# Design review: a helical minibinder on a helix-turn-helix domain

The target was a helix-turn-helix domain from Eubacteriales. The site poses a mixed chemical problem. Target residues Leu54, Leu57, Ile68 and Ala69 offer a greasy surface, while Lys7 and Lys10 bring positive charge, Tyr74 adds an aromatic ring with a polar hydroxyl, and stretches of backbone can still form hydrogen bonds. A binder has to cover the greasy part without stranding the polar groups around it.

Target sequence: MIADEMKVDKLQTGKKIQSLMEKNGDSVQGLSQRIGLSKSAIRNYINGNNPPSLQNLGVIANIYNVSIADIVVYRREK

The structures and the binding outcomes in this review were all computed; nothing was measured.

The binder was a 73-residue minibinder, and this starting design was the first lead: MTLEESKVELSKAQARFSFMVKNGASKEEFEQLYKDIFDVFGNAPTNDEYSDLTSAVHLLVVKTEKAIAAFDQ

## 1. Glutamate 65 to threonine

Replacing glutamate 65 with threonine, on binder helix 3, left predicted affinity about the same, so the current lead stayed as it was. The Glu65 side chain had hydrogen-bonded to the target backbone at Ile68 and Ala69 and rested against Ile68. Thr65 kept only a packing contact, with Ala69. Elsewhere, binder Thr54 gained contact with target Pro51, which may have offset part of the loss.

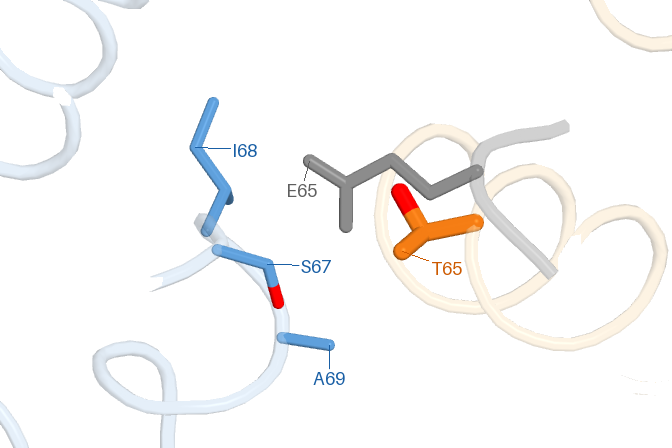
Glutamate 65 to threonine, with the old side chain in gray, the new one in orange and target residues Ser67, Ile68 and Ala69 in blue. Throughout, dashed lines are the polar contacts of just the one model drawn; the text follows the consensus of the predictions, so the two can differ.

## 2. Serine 6 to leucine, with leucine 33 to phenylalanine

With serine 6 changed to leucine on helix 1 and leucine 33 to phenylalanine on helix 2, the modelled interface improved, and the pair was carried into the current lead. Neither position had a steady target contact before or after, so the contacts do not explain the gain. Any benefit was presumably indirect, and the replacements were not tested apart.

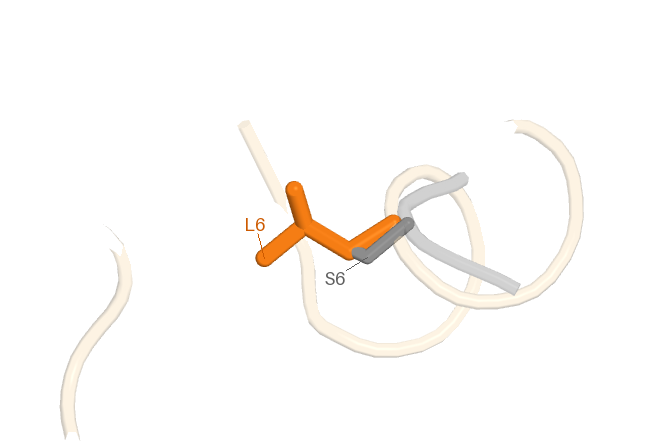
Serine 6 to leucine and leucine 33 to phenylalanine; no target residue lies close enough to be drawn.

## 3. Phenylalanine 38 to leucine

For phenylalanine 38 to leucine, on helix 2, predicted affinity was lower, and the current lead was kept. Phe38 had lain against target Leu54, Gln55, Gly58 and Ile68; Leu38 held on to Leu54 alone. The likely reason is size: leucine is greasy too, but smaller than phenylalanine, and it covered less of the target.

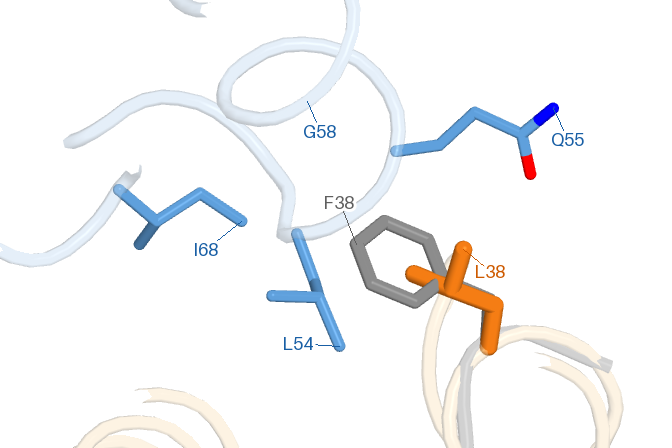
Phenylalanine 38 to leucine, near target residues Leu54, Gln55, Gly58 and Ile68.

## 4. Methionine 20 to leucine

The variant with methionine 20 changed to leucine, on helix 1, showed no real change in predicted affinity and was not adopted. Neither side chain made a steady contact with the target. Exchanging one greasy residue for another away from the interface would be expected to matter little to binding.

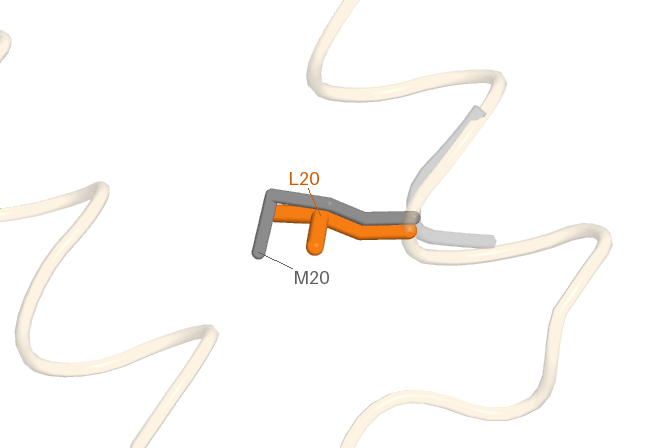
Methionine 20 to leucine; no target residue lies close enough to be drawn.

## 5. Valine 61 to glutamate

Changing valine 61 to glutamate, on helix 3, made the modelled interface deteriorate severely, and the current lead stood. Val61 had packed against target Leu54 and Ile68. The model gave no reliable placement for the glutamate variant, so its new contacts cannot be described. A plausible cause is the negative charge, which suits a greasy pocket poorly.

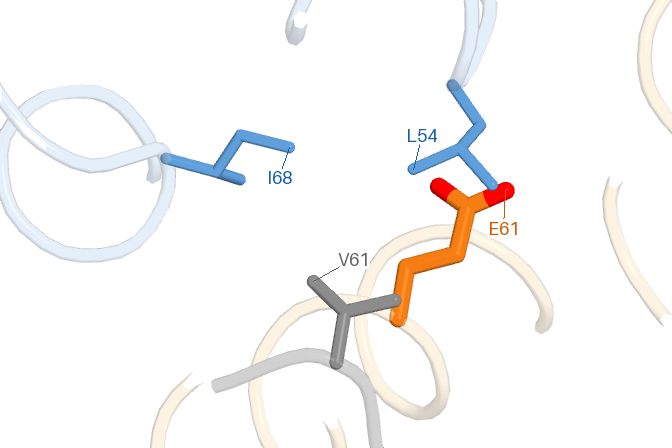
Valine 61 to glutamate, near target residues Leu54 and Ile68.

## 6. Phenylalanine 38 to proline

When phenylalanine 38 became proline, predicted affinity fell, and the variant was dropped. Pro38 touched Leu54 but lost Phe38's contacts with target Gln55, Gly58 and Ile68. Nearby, binder Gly42 lost a backbone hydrogen bond with Leu54, while binder Asn43 gained a hydrogen bond to Gln55. Lost aromatic bulk probably contributed; proline also tends to disturb helices, though the contacts cannot separate the two effects.

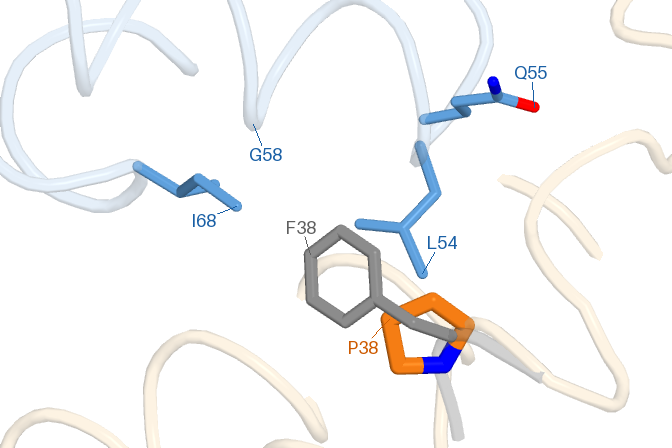
Phenylalanine 38 to proline, near target residues Leu54, Gln55, Gly58 and Ile68.

## 7. Aspartate 52 to glutamate

Aspartate 52 to glutamate, on helix 3, left the modelled interface about level, and the current lead was retained. Asp52 had formed a salt bridge with target Lys7; the longer Glu52 had no steady contact. Since the charge was the same and the outcome hardly moved, this salt bridge appears to contribute little to the prediction.

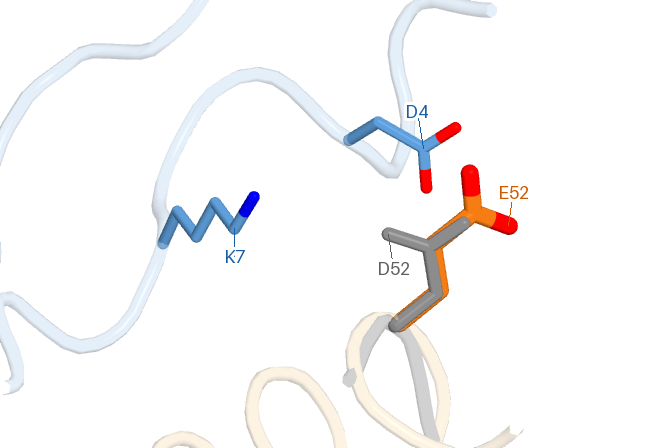
Aspartate 52 to glutamate, near target residues Asp4 and Lys7.

## 8. Valine 62 to threonine

With valine 62 replaced by threonine, on helix 3, predicted affinity was much higher, and this variant became the current lead. Val62 had packed against target Ala69 and Tyr74. Thr62 kept that packing and added a hydrogen bond with Tyr74, a likely advantage of its hydroxyl group. Its neighbours also gained: binder His58 reached Leu54 and Val72, and binder Glu65 reached Ser67.

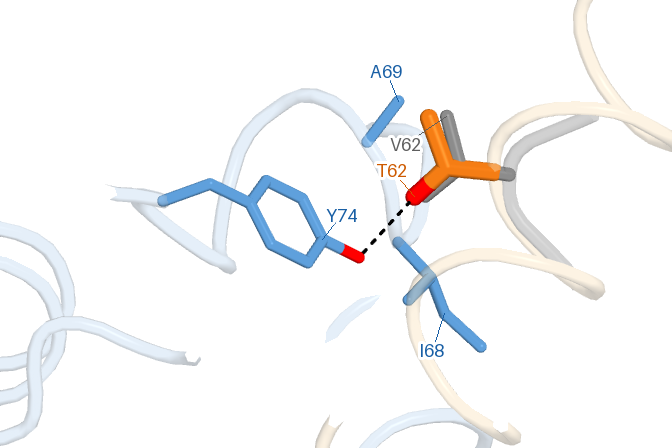
Valine 62 to threonine, near target residues Ile68, Ala69 and Tyr74.

## 9. Glutamate 65 to glutamine

Glutamate 65 to glutamine brought a large drop in predicted affinity, leaving the current lead in place. Glu65 had packed against target Ser67 and Ile68 and hydrogen-bonded to the backbone of Ile68 and Ala69. Gln65 kept only the hydrogen bond to the Ala69 backbone, and binder Phe38 lost Gly58. These losses fit the direction of the change but not its size, because threonine had also given up hydrogen bonds here, in an earlier lead, at little cost.

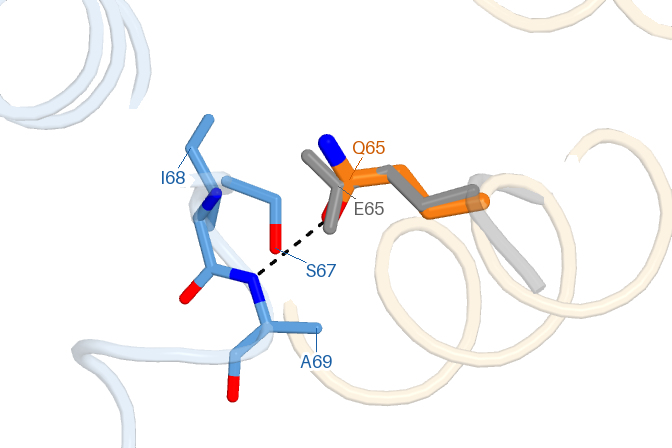
Glutamate 65 to glutamine, near target residues Ser67, Ile68 and Ala69.

## 10. Isoleucine 37 to lysine, with phenylalanine 38 to tyrosine

Isoleucine 37 to lysine and phenylalanine 38 to tyrosine, neighbours on helix 2, together made the modelled interface much worse, so neither was kept. Residue 37 only grazed target Leu54 in either form. Tyr38 gained a hydrogen bond to the Gln55 backbone but lost Ile68. Farther off, binder Thr46 let go of Pro51 and binder Asp48 lost its salt bridge with Lys10, while binder Ser51, Thr54 and Ser55 picked up new contacts. Added polarity beside a greasy surface may have hurt, but the pair cannot be separated.

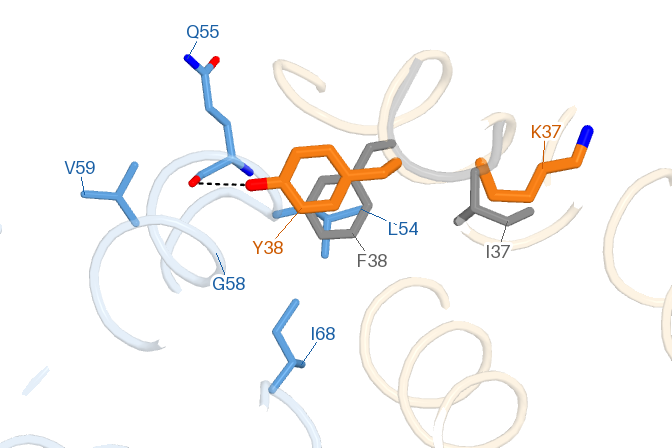
Isoleucine 37 to lysine and phenylalanine 38 to tyrosine, near target residues Leu54, Gln55, Gly58, Val59 and Ile68.

## 11. Phenylalanine 38 to tryptophan

Phenylalanine 38 to tryptophan sharply lowered predicted affinity, and the current lead did not change. Trp38 still touched the same target residues as Phe38: Leu54, Gln55, Gly58 and Ile68. The losses lay elsewhere, as binder His58 came away from Leu54 and Val72, and binder Glu65 from Ser67. Tryptophan's greater bulk may have disturbed the fit around it.

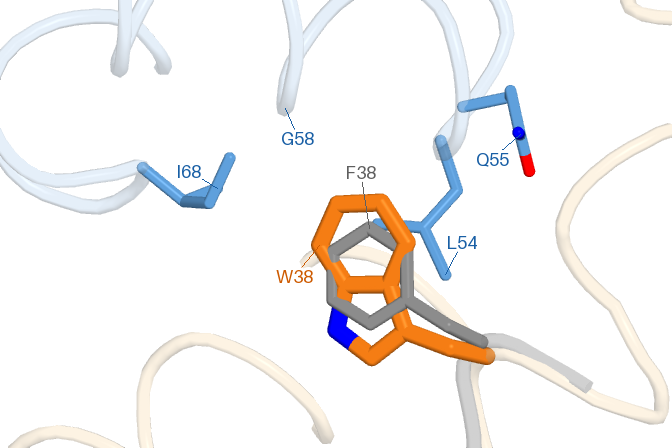
Phenylalanine 38 to tryptophan, near target residues Leu54, Gln55, Gly58 and Ile68.

## 12. Alanine 15 to lysine, with threonine 62 to isoleucine

Alanine 15 to lysine on helix 1, combined with threonine 62 to isoleucine on helix 3, cut predicted affinity heavily, and the current lead remained. Residue 15 had no steady target contact in either form. Ile62 still packed against Ala69 and Tyr74 but, having no hydroxyl, lost the hydrogen bond with Tyr74. Binder His58 also lost Leu54 and Val72. The missing hydrogen bond is a reasonable suspect, though lysine 15 cannot be ruled out.

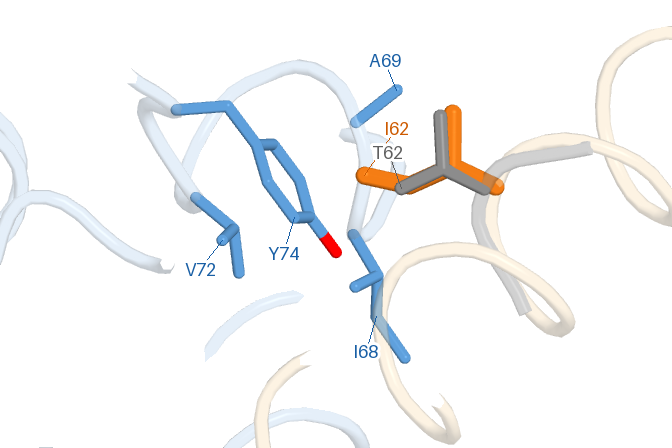
Threonine 62 to isoleucine, from the variant that also changed alanine 15 to lysine, near target residues Ile68, Ala69, Val72 and Tyr74.

## 13. Histidine 58 to phenylalanine

The modelled interface improved greatly when histidine 58 became phenylalanine, on helix 3, and the variant was taken forward as the current lead. His58 had already packed against target Val8, Leu54, Leu57, Val72 and Tyr74. Phe58 kept those contacts, added Pro51, and preserved the hydrogen bond from the binder's backbone to Tyr74. The probable reason is polarity: phenylalanine is also aromatic, but greasier than histidine, and so better matched to these neighbours.

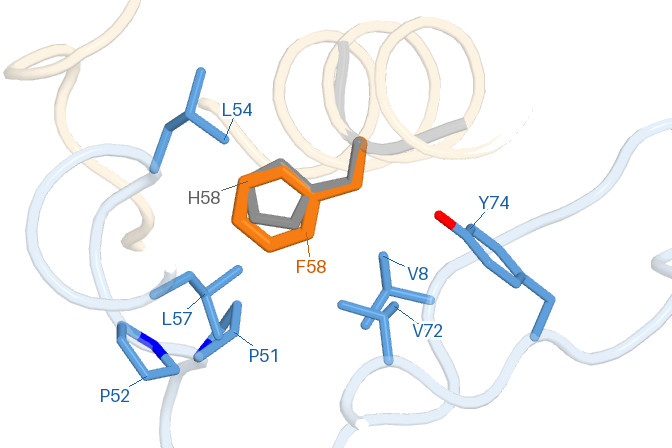
Histidine 58 to phenylalanine, near target residues Val8, Pro51, Pro52, Leu54, Leu57, Val72 and Tyr74.

## 14. Phenylalanine 58 to glutamate

Phenylalanine 58 to glutamate made predicted affinity far lower, and the current lead was kept. Glu58 packed only against Leu57, giving up Val8, Pro51, Leu54, Val72 and the packing on Tyr74, although the backbone hydrogen bond to Tyr74 survived. Contacts from binder Gly42, Thr46 and Ser55 shifted as well. A charged side chain among greasy residues is the simplest explanation.

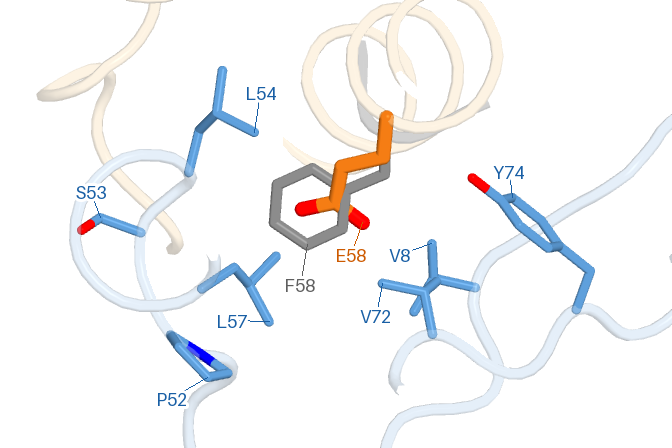
Phenylalanine 58 to glutamate, near target residues Val8, Pro52, Ser53, Leu54, Leu57, Val72 and Tyr74.

## 15. Alanine 44 to tyrosine

Alanine 44 to tyrosine, in a binder loop, produced no meaningful change in the modelled interface, so the current lead stood. Either side chain merely brushed target Ser53, which suggests that the added ring found little to hold. Nearby, binder Gly42 lost its backbone hydrogen bond with Leu54 and binder Asn43 gained one to Gln55, with no clear net effect.

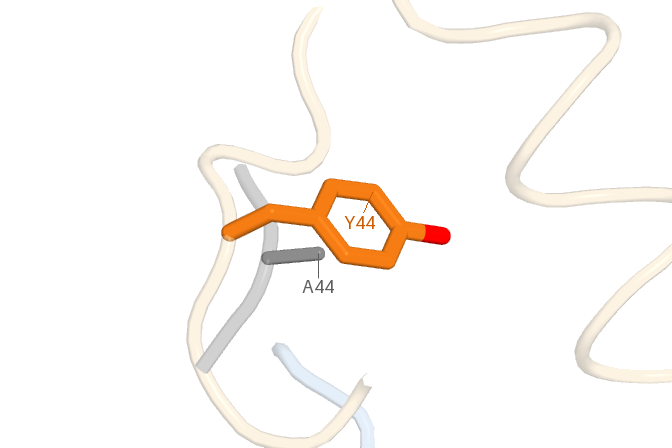
Alanine 44 to tyrosine; no target residue lies close enough to be drawn.

## 16. Glutamate 65 to isoleucine

Glutamate 65 to isoleucine kept predicted affinity about even and was not adopted. Ile65 packed against target Ile68 and Ala69 but lost Ser67 and Glu65's hydrogen bonds to the backbone of Ile68 and Ala69. Binder Thr62 also lost Ala69. Greasy contact may have compensated for the missing polar ones.

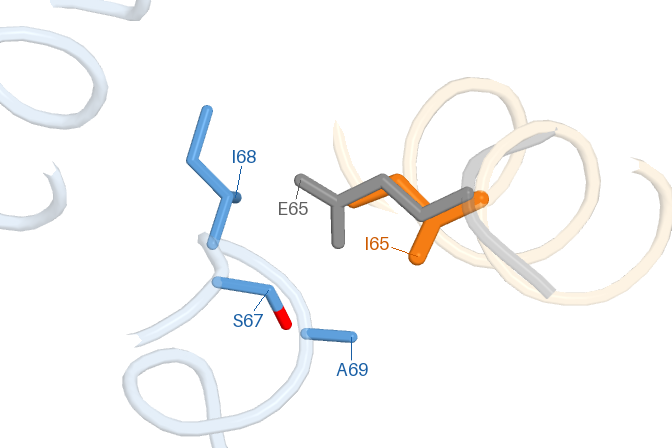
Glutamate 65 to isoleucine, near target residues Ser67, Ile68 and Ala69.

## The final lead

The best design overall was the lead set by phenylalanine 58. It also carried leucine 6, phenylalanine 33 and threonine 62, and its predicted affinity was far higher than the starting design's.

Final sequence: MTLEELKVELSKAQARFSFMVKNGASKEEFEQFYKDIFDVFGNAPTNDEYSDLTSAVFLLVTKTEKAIAAFDQ

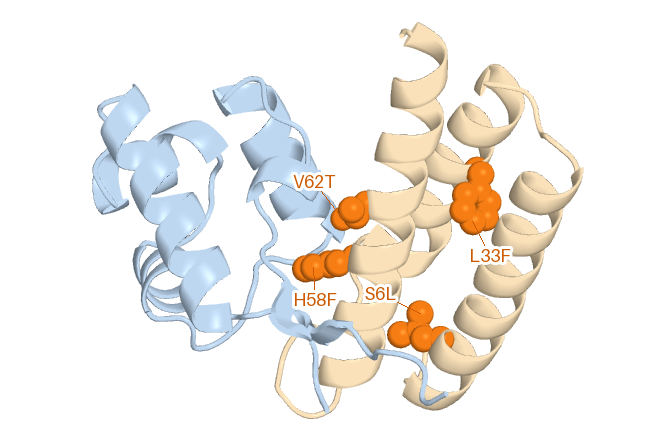
The whole final complex, with the target in pale blue, the binder in pale orange and the side chains that differ from the start as orange spheres.

## What this target wants from a binder

The predictions favor a greasy core on binder helices 2 and 3, with polar groups placed where they find partners. Position 58 carried much of the interface: phenylalanine was preferred to histidine, and glutamate was strongly disfavored among Val8, Pro51, Leu54, Leu57 and Val72. Position 38 favored phenylalanine. Leucine and proline covered too little, and tryptophan fared badly despite touching the same residues. Tyrosine was tried only alongside lysine 37, so its own effect is unknown.

Position 61 favored valine against Leu54 and Ile68, and a negative charge there is best avoided. Position 62 favored threonine, which can pack on Ala69 and Tyr74 while hydrogen-bonding with Tyr74. Valine did less well, and isoleucine failed only in company with lysine 15, so the case against it is weaker.

Position 65 resists a simple rule. Glutamate, threonine and isoleucine came out about level, yet glutamine was much worse, and the contacts do not fully explain why. Keeping glutamate is the cautious choice.

At the edges, an acid at position 52 can meet Lys7, but that salt bridge seemed dispensable, and enlarging residue 44 brought nothing. The final model also kept contacts from Gly42, Thr46, Asp48, Ser55 and Leu59, which were never replaced directly, so their importance remains open. Leucine 6 and phenylalanine 33 helped as a pair without steady target contact, a reminder that residues away from the interface can still affect the prediction.